# Tuning a minibinder against a Bacillaceae DUF3168 protein

The target is a DUF3168 domain-containing protein from Bacillaceae; the sequence used may be a single domain of it. Its binding site is a stretch of β-strands and neighboring loops, where hydrophobic side chains are accompanied by lysines and arginines.

Target sequence: MKGKEGDSLLETDLVNYLKTYQPLNDLIAGRIYPGVLPENGTKPAVAYNEVSAPGHHDIDVSFPRFQFSCFSPKYIEAKQVRKEIENALKRFRGMMGNTRVIQGVVAGKYELYENDTKLHNAIIDIKIIYWE

Starting 94-residue minibinder: HMSVLEIAAVLLDQMMEEKFQTAPERKEALIDILEGVEAFAKDNPDLFTDETARTFREARKVISSAKNYEELKRKYIRAKEILLQGVKEEKAAQ

Here is the predicted structure of the unmutated complex.
Amino acid sequence: MKGKEGDSLLETDLVNYLKTYQPLNDLIAGRIYPGVLPENGTKPAVAYNEVSAPGHHDIDVSFPRFQFSCFSPKYIEAKQVRKEIENALKRFRGMMGNTRVIQGVVAGKYELYENDTKLHNAIIDIKIIYWE
Amino acid sequence: HMSVLEIAAVLLDQMMEEKFQTAPERKEALIDILEGVEAFAKDNPDLFTDETARTFREARKVISSAKNYEELKRKYIRAKEILLQGVKEEKAAQ
Repeated sequence: MKGKEGDSLLETDLVNYLKTYQPLNDLIAGRIYPGVLPENGTKPAVAYNEVSAPGHHDIDVSFPRFQFSCFSPKYIEAKQVRKEIENALKRFRGMMGNTRVIQGVVAGKYELYENDTKLHNAIIDIKIIYWE
Repeated sequence: HMSVLEIAAVLLDQMMEEKFQTAPERKEALIDILEGVEAFAKDNPDLFTDETARTFREARKVISSAKNYEELKRKYIRAKEILLQGVKEEKAAQ
């Protein structure tokens, strides 16, 4: 039974898709990391995490919520990175690697400034609705 | 097998239960989901008829008319009723 192993397959397909989305990678060169950024890493860069479980309901559709934190010492650049994540994922339909996506939807946008690291953090929450 | 109209109705329920930052973002997500399920149905001709298209269009119109969160709560229920009435009509035609 592959259902339990399948919970991480969307995340893999999602990150791989984003790494092939050229407008984003013109800005971040594939610097997309789970959870936290590497210490002293090159900016701009993105950290992502799953905010809520994808759902373990009895339907054959799941809709996990992912949060992308787009970091840069430059305010405009952080927002440009967030915009390209939005462009890549909002209303996405079709195959994302091996995952059949019904729809990508934006659930929220937030902005923070991290005084300790002197980084702007442009945040976007995306729900990915897909067929399991 | 579930009808695409049933799947859409379930997804409306789940999007109303999910956390969204604002009511306009939730409304947009509901409309986008209806469009996404309809697009899937169009790619599978056995699942898509003129009646299916009309049903999705009417559901979208009802949701689009909501002006705030309180209206959205009521109108998503009406849109779901439209979808489920479509399911009943599909089964009666079998």

The binder's first helix lies against target Ile59, Phe63, Lys127, Ile129 and Trp131. The following loop meets the target strand around Ala107, and the second helix forms salt bridges with target Lys90, Arg91 and Arg93.

Every effect described rests on how a structure prediction model rates the interface, so structures and outcomes alike are computed, not measured. Each variant is made from, and compared with, the best design so far, called the current lead.

## Gln21→Pro

Gln21, in the binder's loop, touches target Gly108 and hydrogen-bonds to the target backbone at Ala107 and Lys109. With proline here the score is about level, so the starting design remains the current lead. Pro21 loses those bonds but rests against target Gly108 and Tyr110, which may compensate.

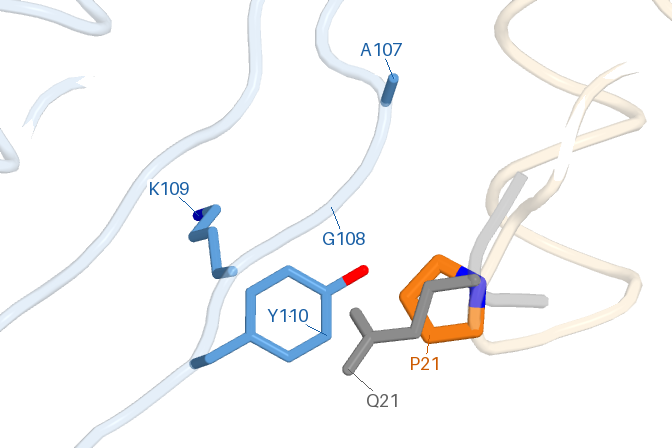
Gln21→Pro beside target Ala107 through Tyr110, with the old side chain gray, the new one orange and target residues blue. Dashes in these pictures mark polar contacts in a single prediction; the discussion ignores those that don't recur across predictions.

## Gln21→Trp and Ile33→Tyr

This variant enlarges both Gln21 and Ile33, a second-helix residue that contacts target Ile129. It scores far below the current lead. Trp21 lies against target Ala107 without glutamine's hydrogen bonds, Tyr33 still meets Ile129, and the binder shifts on the target. The added bulk may fit poorly, though neither edit can be blamed alone.

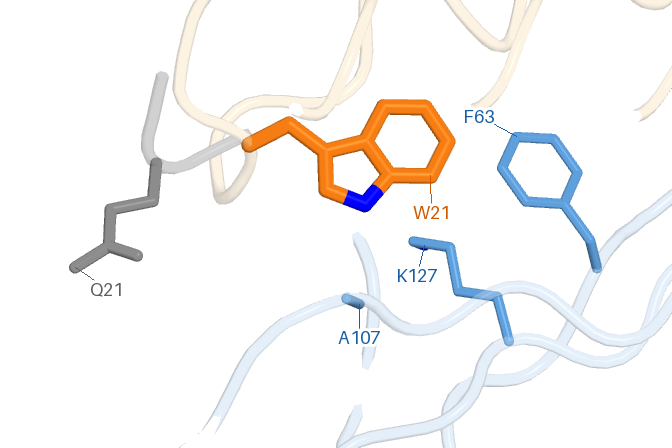
Gln21→Trp near target Phe63, Ala107 and Lys127, with the old binder overlaid on the new pose.

## Asp32→Asn

Asp32, on the binder's second helix, forms a salt bridge with target Arg91 and a backbone hydrogen bond with target Gln103. Changing it to asparagine is predicted to impair binding. Asn32 still touches Gln103 but makes neither bond, and the binder's loop also loses contacts. Since the two side chains are similar in size, the missing negative charge is the likely cause.

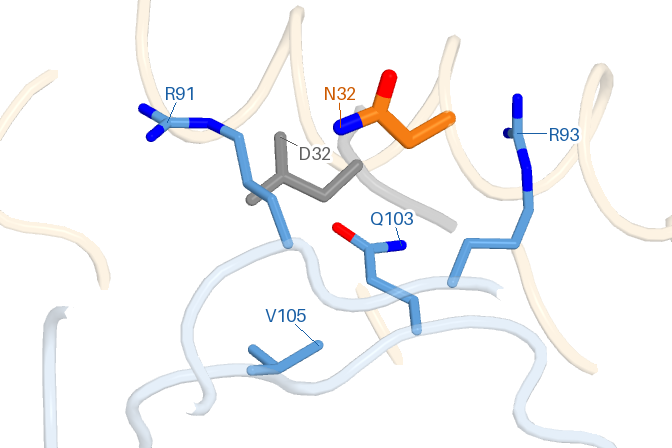
Asp32→Asn with target Arg91, Arg93, Gln103 and Val105.

## Gln21→Asp and Arg74→Glu

Acidic residues replace the strand-binding Gln21 and the fourth helix's Arg74, which has no stable contact with the target. Predicted affinity is essentially unchanged, and neither edit is kept. Asp21 retains the hydrogen bond to target Lys109 but not the one to Ala107, suggesting that the latter is dispensable here.

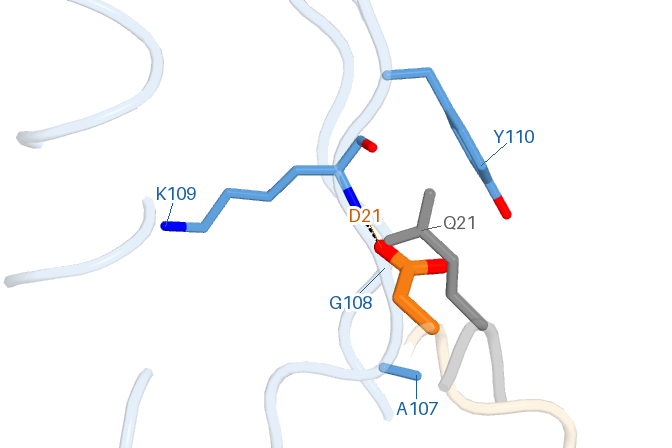
Gln21→Asp alongside target Ala107, Gly108, Lys109 and Tyr110.

## Met15→Thr

Met15, on the binder's first helix, leans against target Lys127. Threonine is expected to help, and this variant becomes the current lead. Thr15 only grazes Lys127, so the contacts do not explain the gain. A shorter, more polar side chain may simply sit more comfortably beside the lysine.

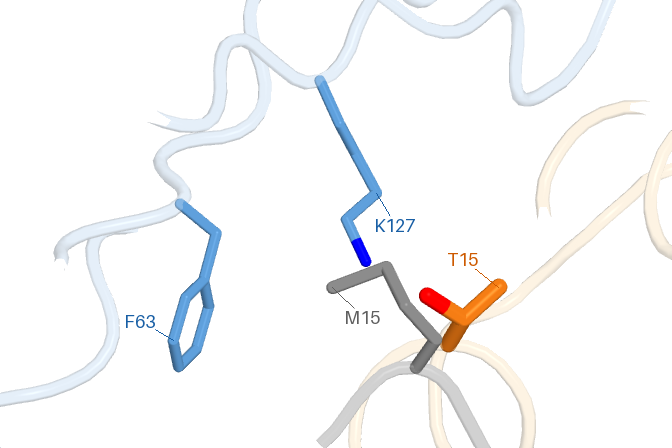
Met15→Thr near target Phe63 and Lys127.

## Ala29→Ser and Asp32→Glu

Both edits fall on the second helix, where Ala29 touches target Val105 and Asp32 pairs with target Arg91. The variant is far inferior by the score. Ser29 makes little contact, while Glu32 pairs with target Lys90 instead of Arg91, and several loop contacts disappear. Side-chain length may matter as well as charge at position 32, although a polar serine beside the valine could also contribute.

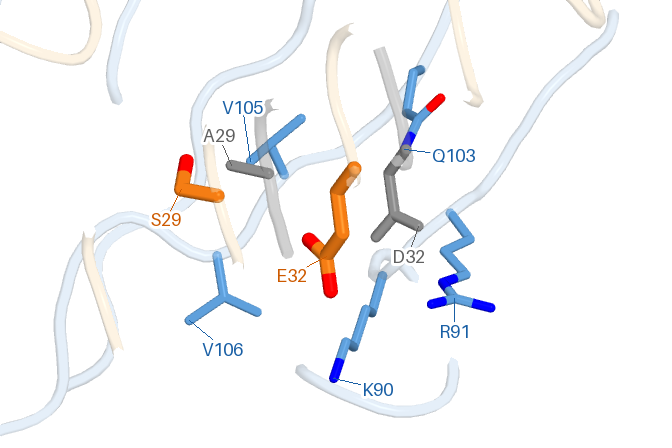
Asp32→Glu and Ala29→Ser with target Lys90, Arg91, Gln103, Val105 and Val106.

## Gln21→Ser

In the current lead, Gln21 touches target Tyr110 in addition to its original partners. Serine makes no appreciable difference to predicted binding and is not adopted. Ser21 keeps only the backbone bond to target Ala107, which implies that the glutamine side chain adds little at this stage.

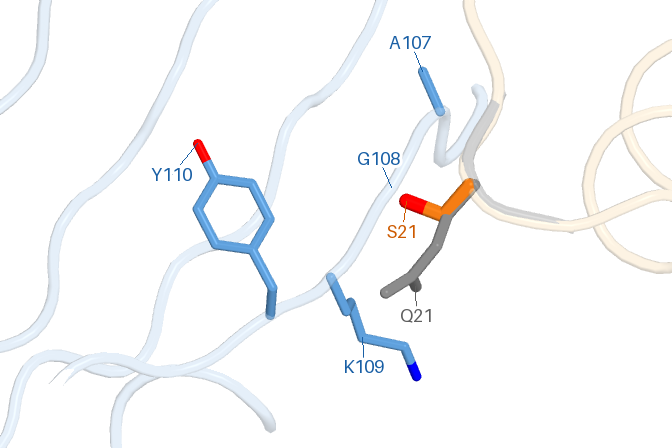
Gln21→Ser next to target Ala107 through Tyr110.

## Phe20→Val

The binder's loop residue Phe20 contacts target Ala107 and Lys127. The valine variant scores about the same, leaving the current lead in place. Val20 just brushes target Ala107 and Gly108. Contacts elsewhere rearrange, with binder Phe40 reaching target Ile102, and this may offset the loss.

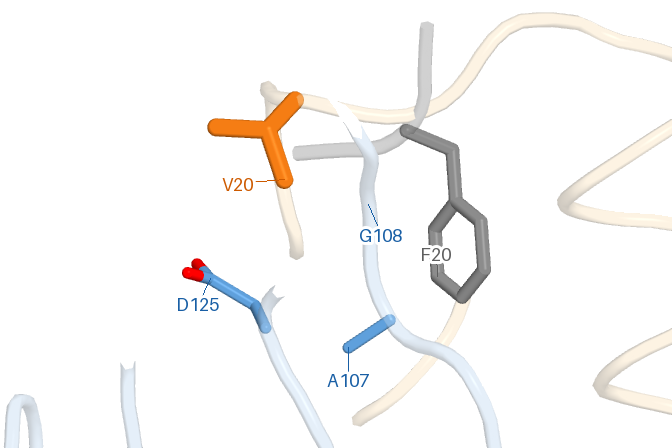
Phe20→Val near target Ala107, Gly108 and Asp125, with the old binder superimposed on the new pose.

## Gln21→Asp and Asp32→Trp

These edits replace Gln21, on the target strand, and Asp32, the partner of target Arg91. Predicted affinity is much lower. The binder shifts, and Asp21 has no lasting target contact. Trp32 lies against target Arg91, Arg93 and Gln103 but cannot form a salt bridge, and binder Glu28 loses its bridge to target Lys90. The new packing probably cannot replace those charge pairs, though the edits are not separated here.

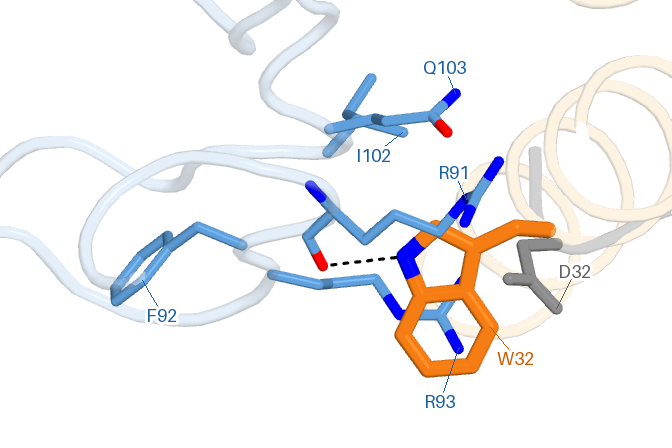
Asp32→Trp among target Arg91, Arg93 and Gln103, with the old binder overlaid on the new pose.

## Met2→Val and Gln21→Trp

Met2, near the binder's N-terminus, touches target Ile59, while Gln21 spans target Ala107 to Tyr110. Together the edits are expected to hurt. Val2 keeps its contact, but Trp21 moves to target Val105 and the backbone of Val106. Both variants with Trp21 score below their leads, which casts suspicion on its bulk without isolating it.

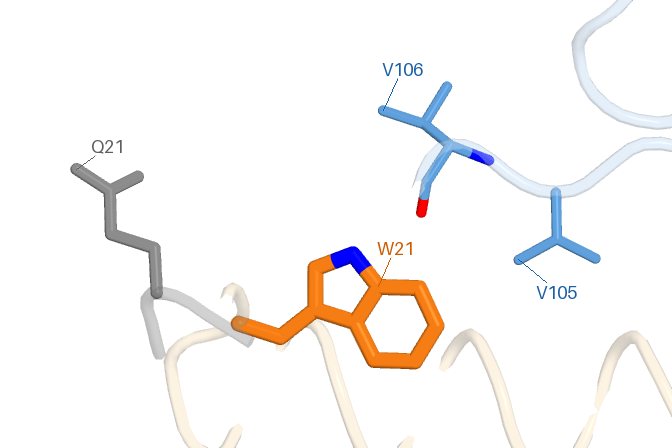
Gln21→Trp by target Val105 and Val106, with the old binder superimposed on the new pose.

## Asp32→Pro and Glu35→Arg

Two acids on the second helix change: Asp32, bridged to target Arg91, and Glu35, now only in faint contact with target Arg93. The pair is predicted to impair binding severely. Pro32 keeps the backbone bond to target Gln103 but loses the salt bridge, and Arg35 finds no stable partner. A more positive surface likely suits these target arginines poorly, and proline may also strain the helix.

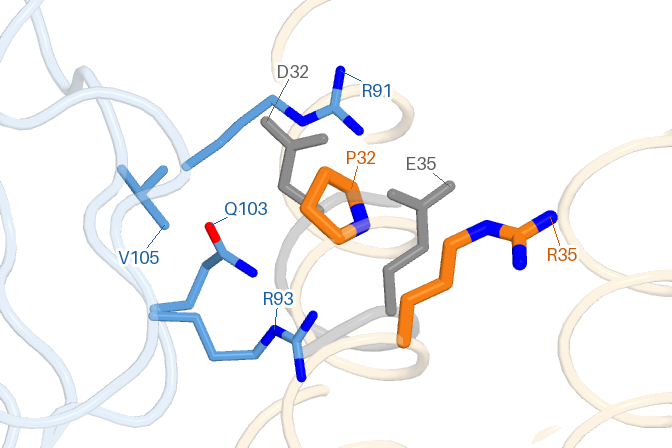
Asp32→Pro and Glu35→Arg with target Arg91, Arg93, Gln103 and Val105.

## Pro24→Glu and Phe40→Tyr

Pro24, early in the second helix, makes no consistent target contact; Phe40, farther along, rests on target Arg100 and Trp131. This variant scores above the current lead and replaces it, with Thr15 retained. Glu24 stays clear of the target and Tyr40 has the same partners as before, so the contacts offer no clear explanation. Extra negative charge could suit the basic site, or the hydroxyl could suit the surroundings of Arg100, but neither edit is tested alone.

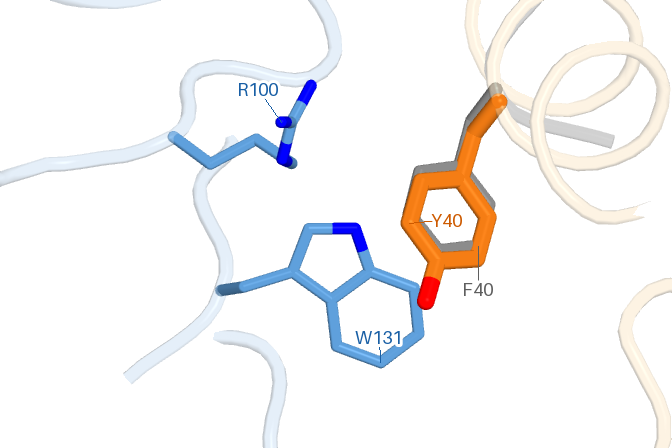
Phe40→Tyr against target Arg100 and Trp131.

## Phe20→Gln

Binder Phe20 now rests on target Ala107. With glutamine in its place, predicted affinity is lower. Gln20 touches and hydrogen-bonds to target Tyr110, but its neighbors Lys19 and Gln21 lose their hydrogen bonds to the target. Given that valine is tolerated in an earlier lead, a hydrophobic residue here may help position the loop.

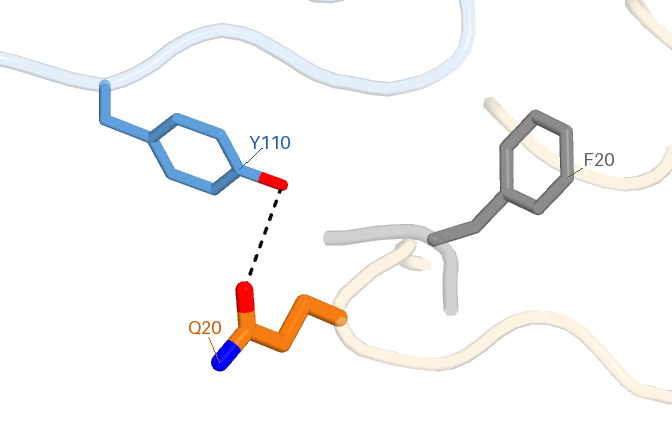
Phe20→Gln beside target Tyr110, with the old binder overlaid on the new pose.

## Gln21→Asp and Asp50→Glu

Gln21 still bonds to target Ala107 and Lys109, whereas Asp50, on the binder's third helix, has no regular target partner. The combination scores far below the current lead. Asp21 scarcely reaches Lys109, and binder Gln14 loses a hydrogen bond to target Lys127. Because Asp21 is tolerated earlier alongside Glu74, the drop could reflect Glu50, the changed background or both.

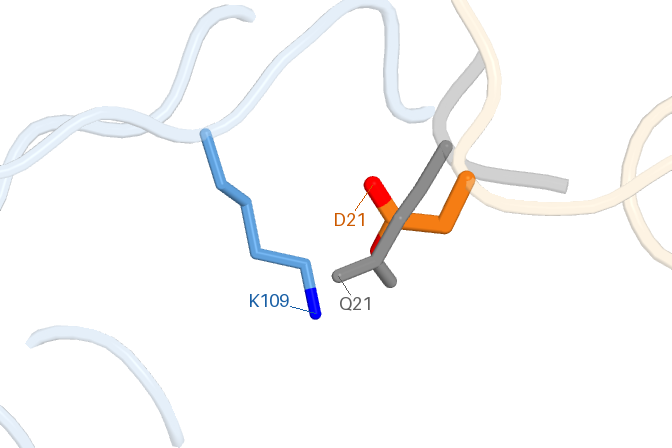
Gln21→Asp near target Lys109, with the old binder superimposed on the new pose.

## Lys19→Trp and Ala29→Val

The backbone of loop residue Lys19 hydrogen-bonds to target Arg65, and Ala29 sits against target Val105. The variant enlarging both is inferior by the score. Trp19 adds contact with target Tyr110 and Val29 with target Ala107, yet binder Gln14 and Gln21 lose their hydrogen bonds. One or both larger side chains may nudge nearby residues out of place.

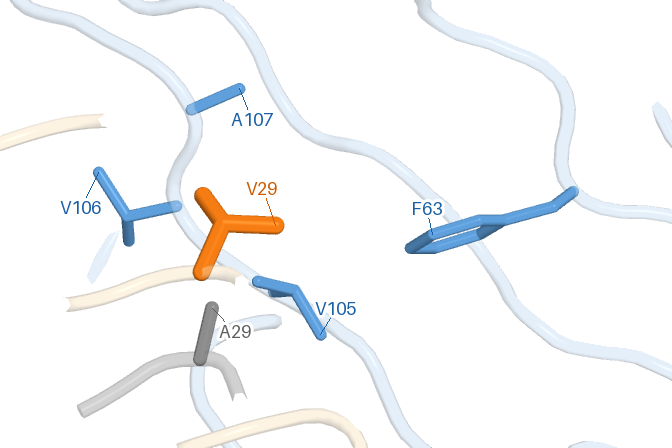
Ala29→Val with target Phe63, Val105, Val106 and Ala107.

## Val37→Phe

Val37, on the second helix, only just reaches target Ile102. Phenylalanine is predicted to improve binding and joins the current lead. Its ring meets target Val61, Ile102 and Ile129, probably filling hydrophobic space that valine leaves open. The binder also shifts: its Ile7 leaves target Trp131 and gains Phe63, while its Glu18 now rests against target Ala107.

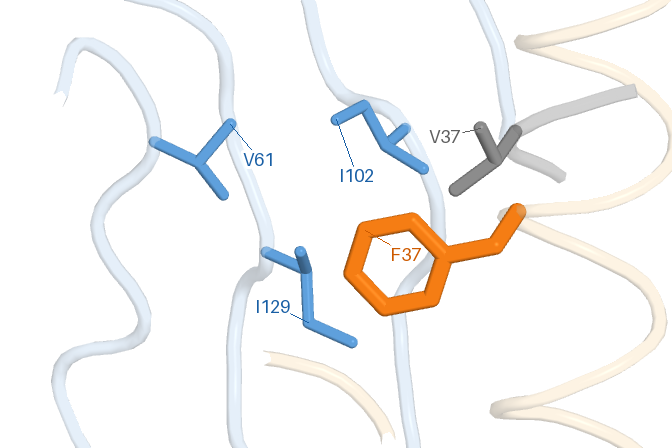
Val37→Phe among target Val61, Ile102 and Ile129.

## The design with Met15→Thr, Pro24→Glu, Val37→Phe and Phe40→Tyr

The best design overall carries these four edits. It scores far above the start, and its interface is predicted with confidence.

Final sequence: HMSVLEIAAVLLDQTMEEKFQTAEERKEALIDILEGFEAYAKDNPDLFTDETARTFREARKVISSAKNYEELKRKYIRAKEILLQGVKEEKAAQ

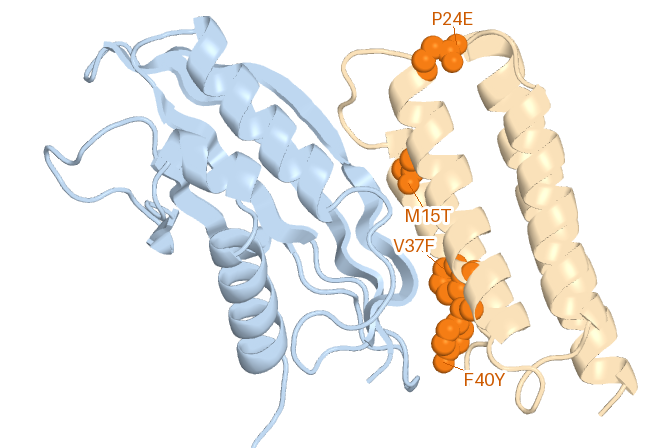
The final complex, with the target pale blue, the binder pale orange and side chains that differ from the start shown as orange spheres.

## What this target wants from a binder

The predictions favor hydrophobic coverage of the target's strands. Binder Ile7, Leu11, Ile33 and Phe37 together cover target Val61, Phe63, Ile102, Val105 and Ile129, and the aromatic Tyr40 extends that coverage to Trp131. Single edits support phenylalanine over valine at position 37 and threonine over methionine at 15; Glu24 and Tyr40 are supported only as a pair.

They also favor acids facing the target's basic residues, above all binder Asp32 against target Arg91, since every variant replacing it scores lower. In the final model, binder Glu18, Glu25, Glu28 and Glu35 pair with target Lys127, Lys109, Lys90 and Arg91, respectively.

In the binder's loop, the predictions prefer a hydrophobic residue at 20 and tolerate glutamine, serine or proline at 21 in the leads tested, with mixed results for aspartate. They argue against removing the charge at 32 or placing glutamine at 20. Less firmly, because the evidence comes from paired edits, they also disfavor added bulk at 19, 21, 29 and 33, even when it creates new contacts.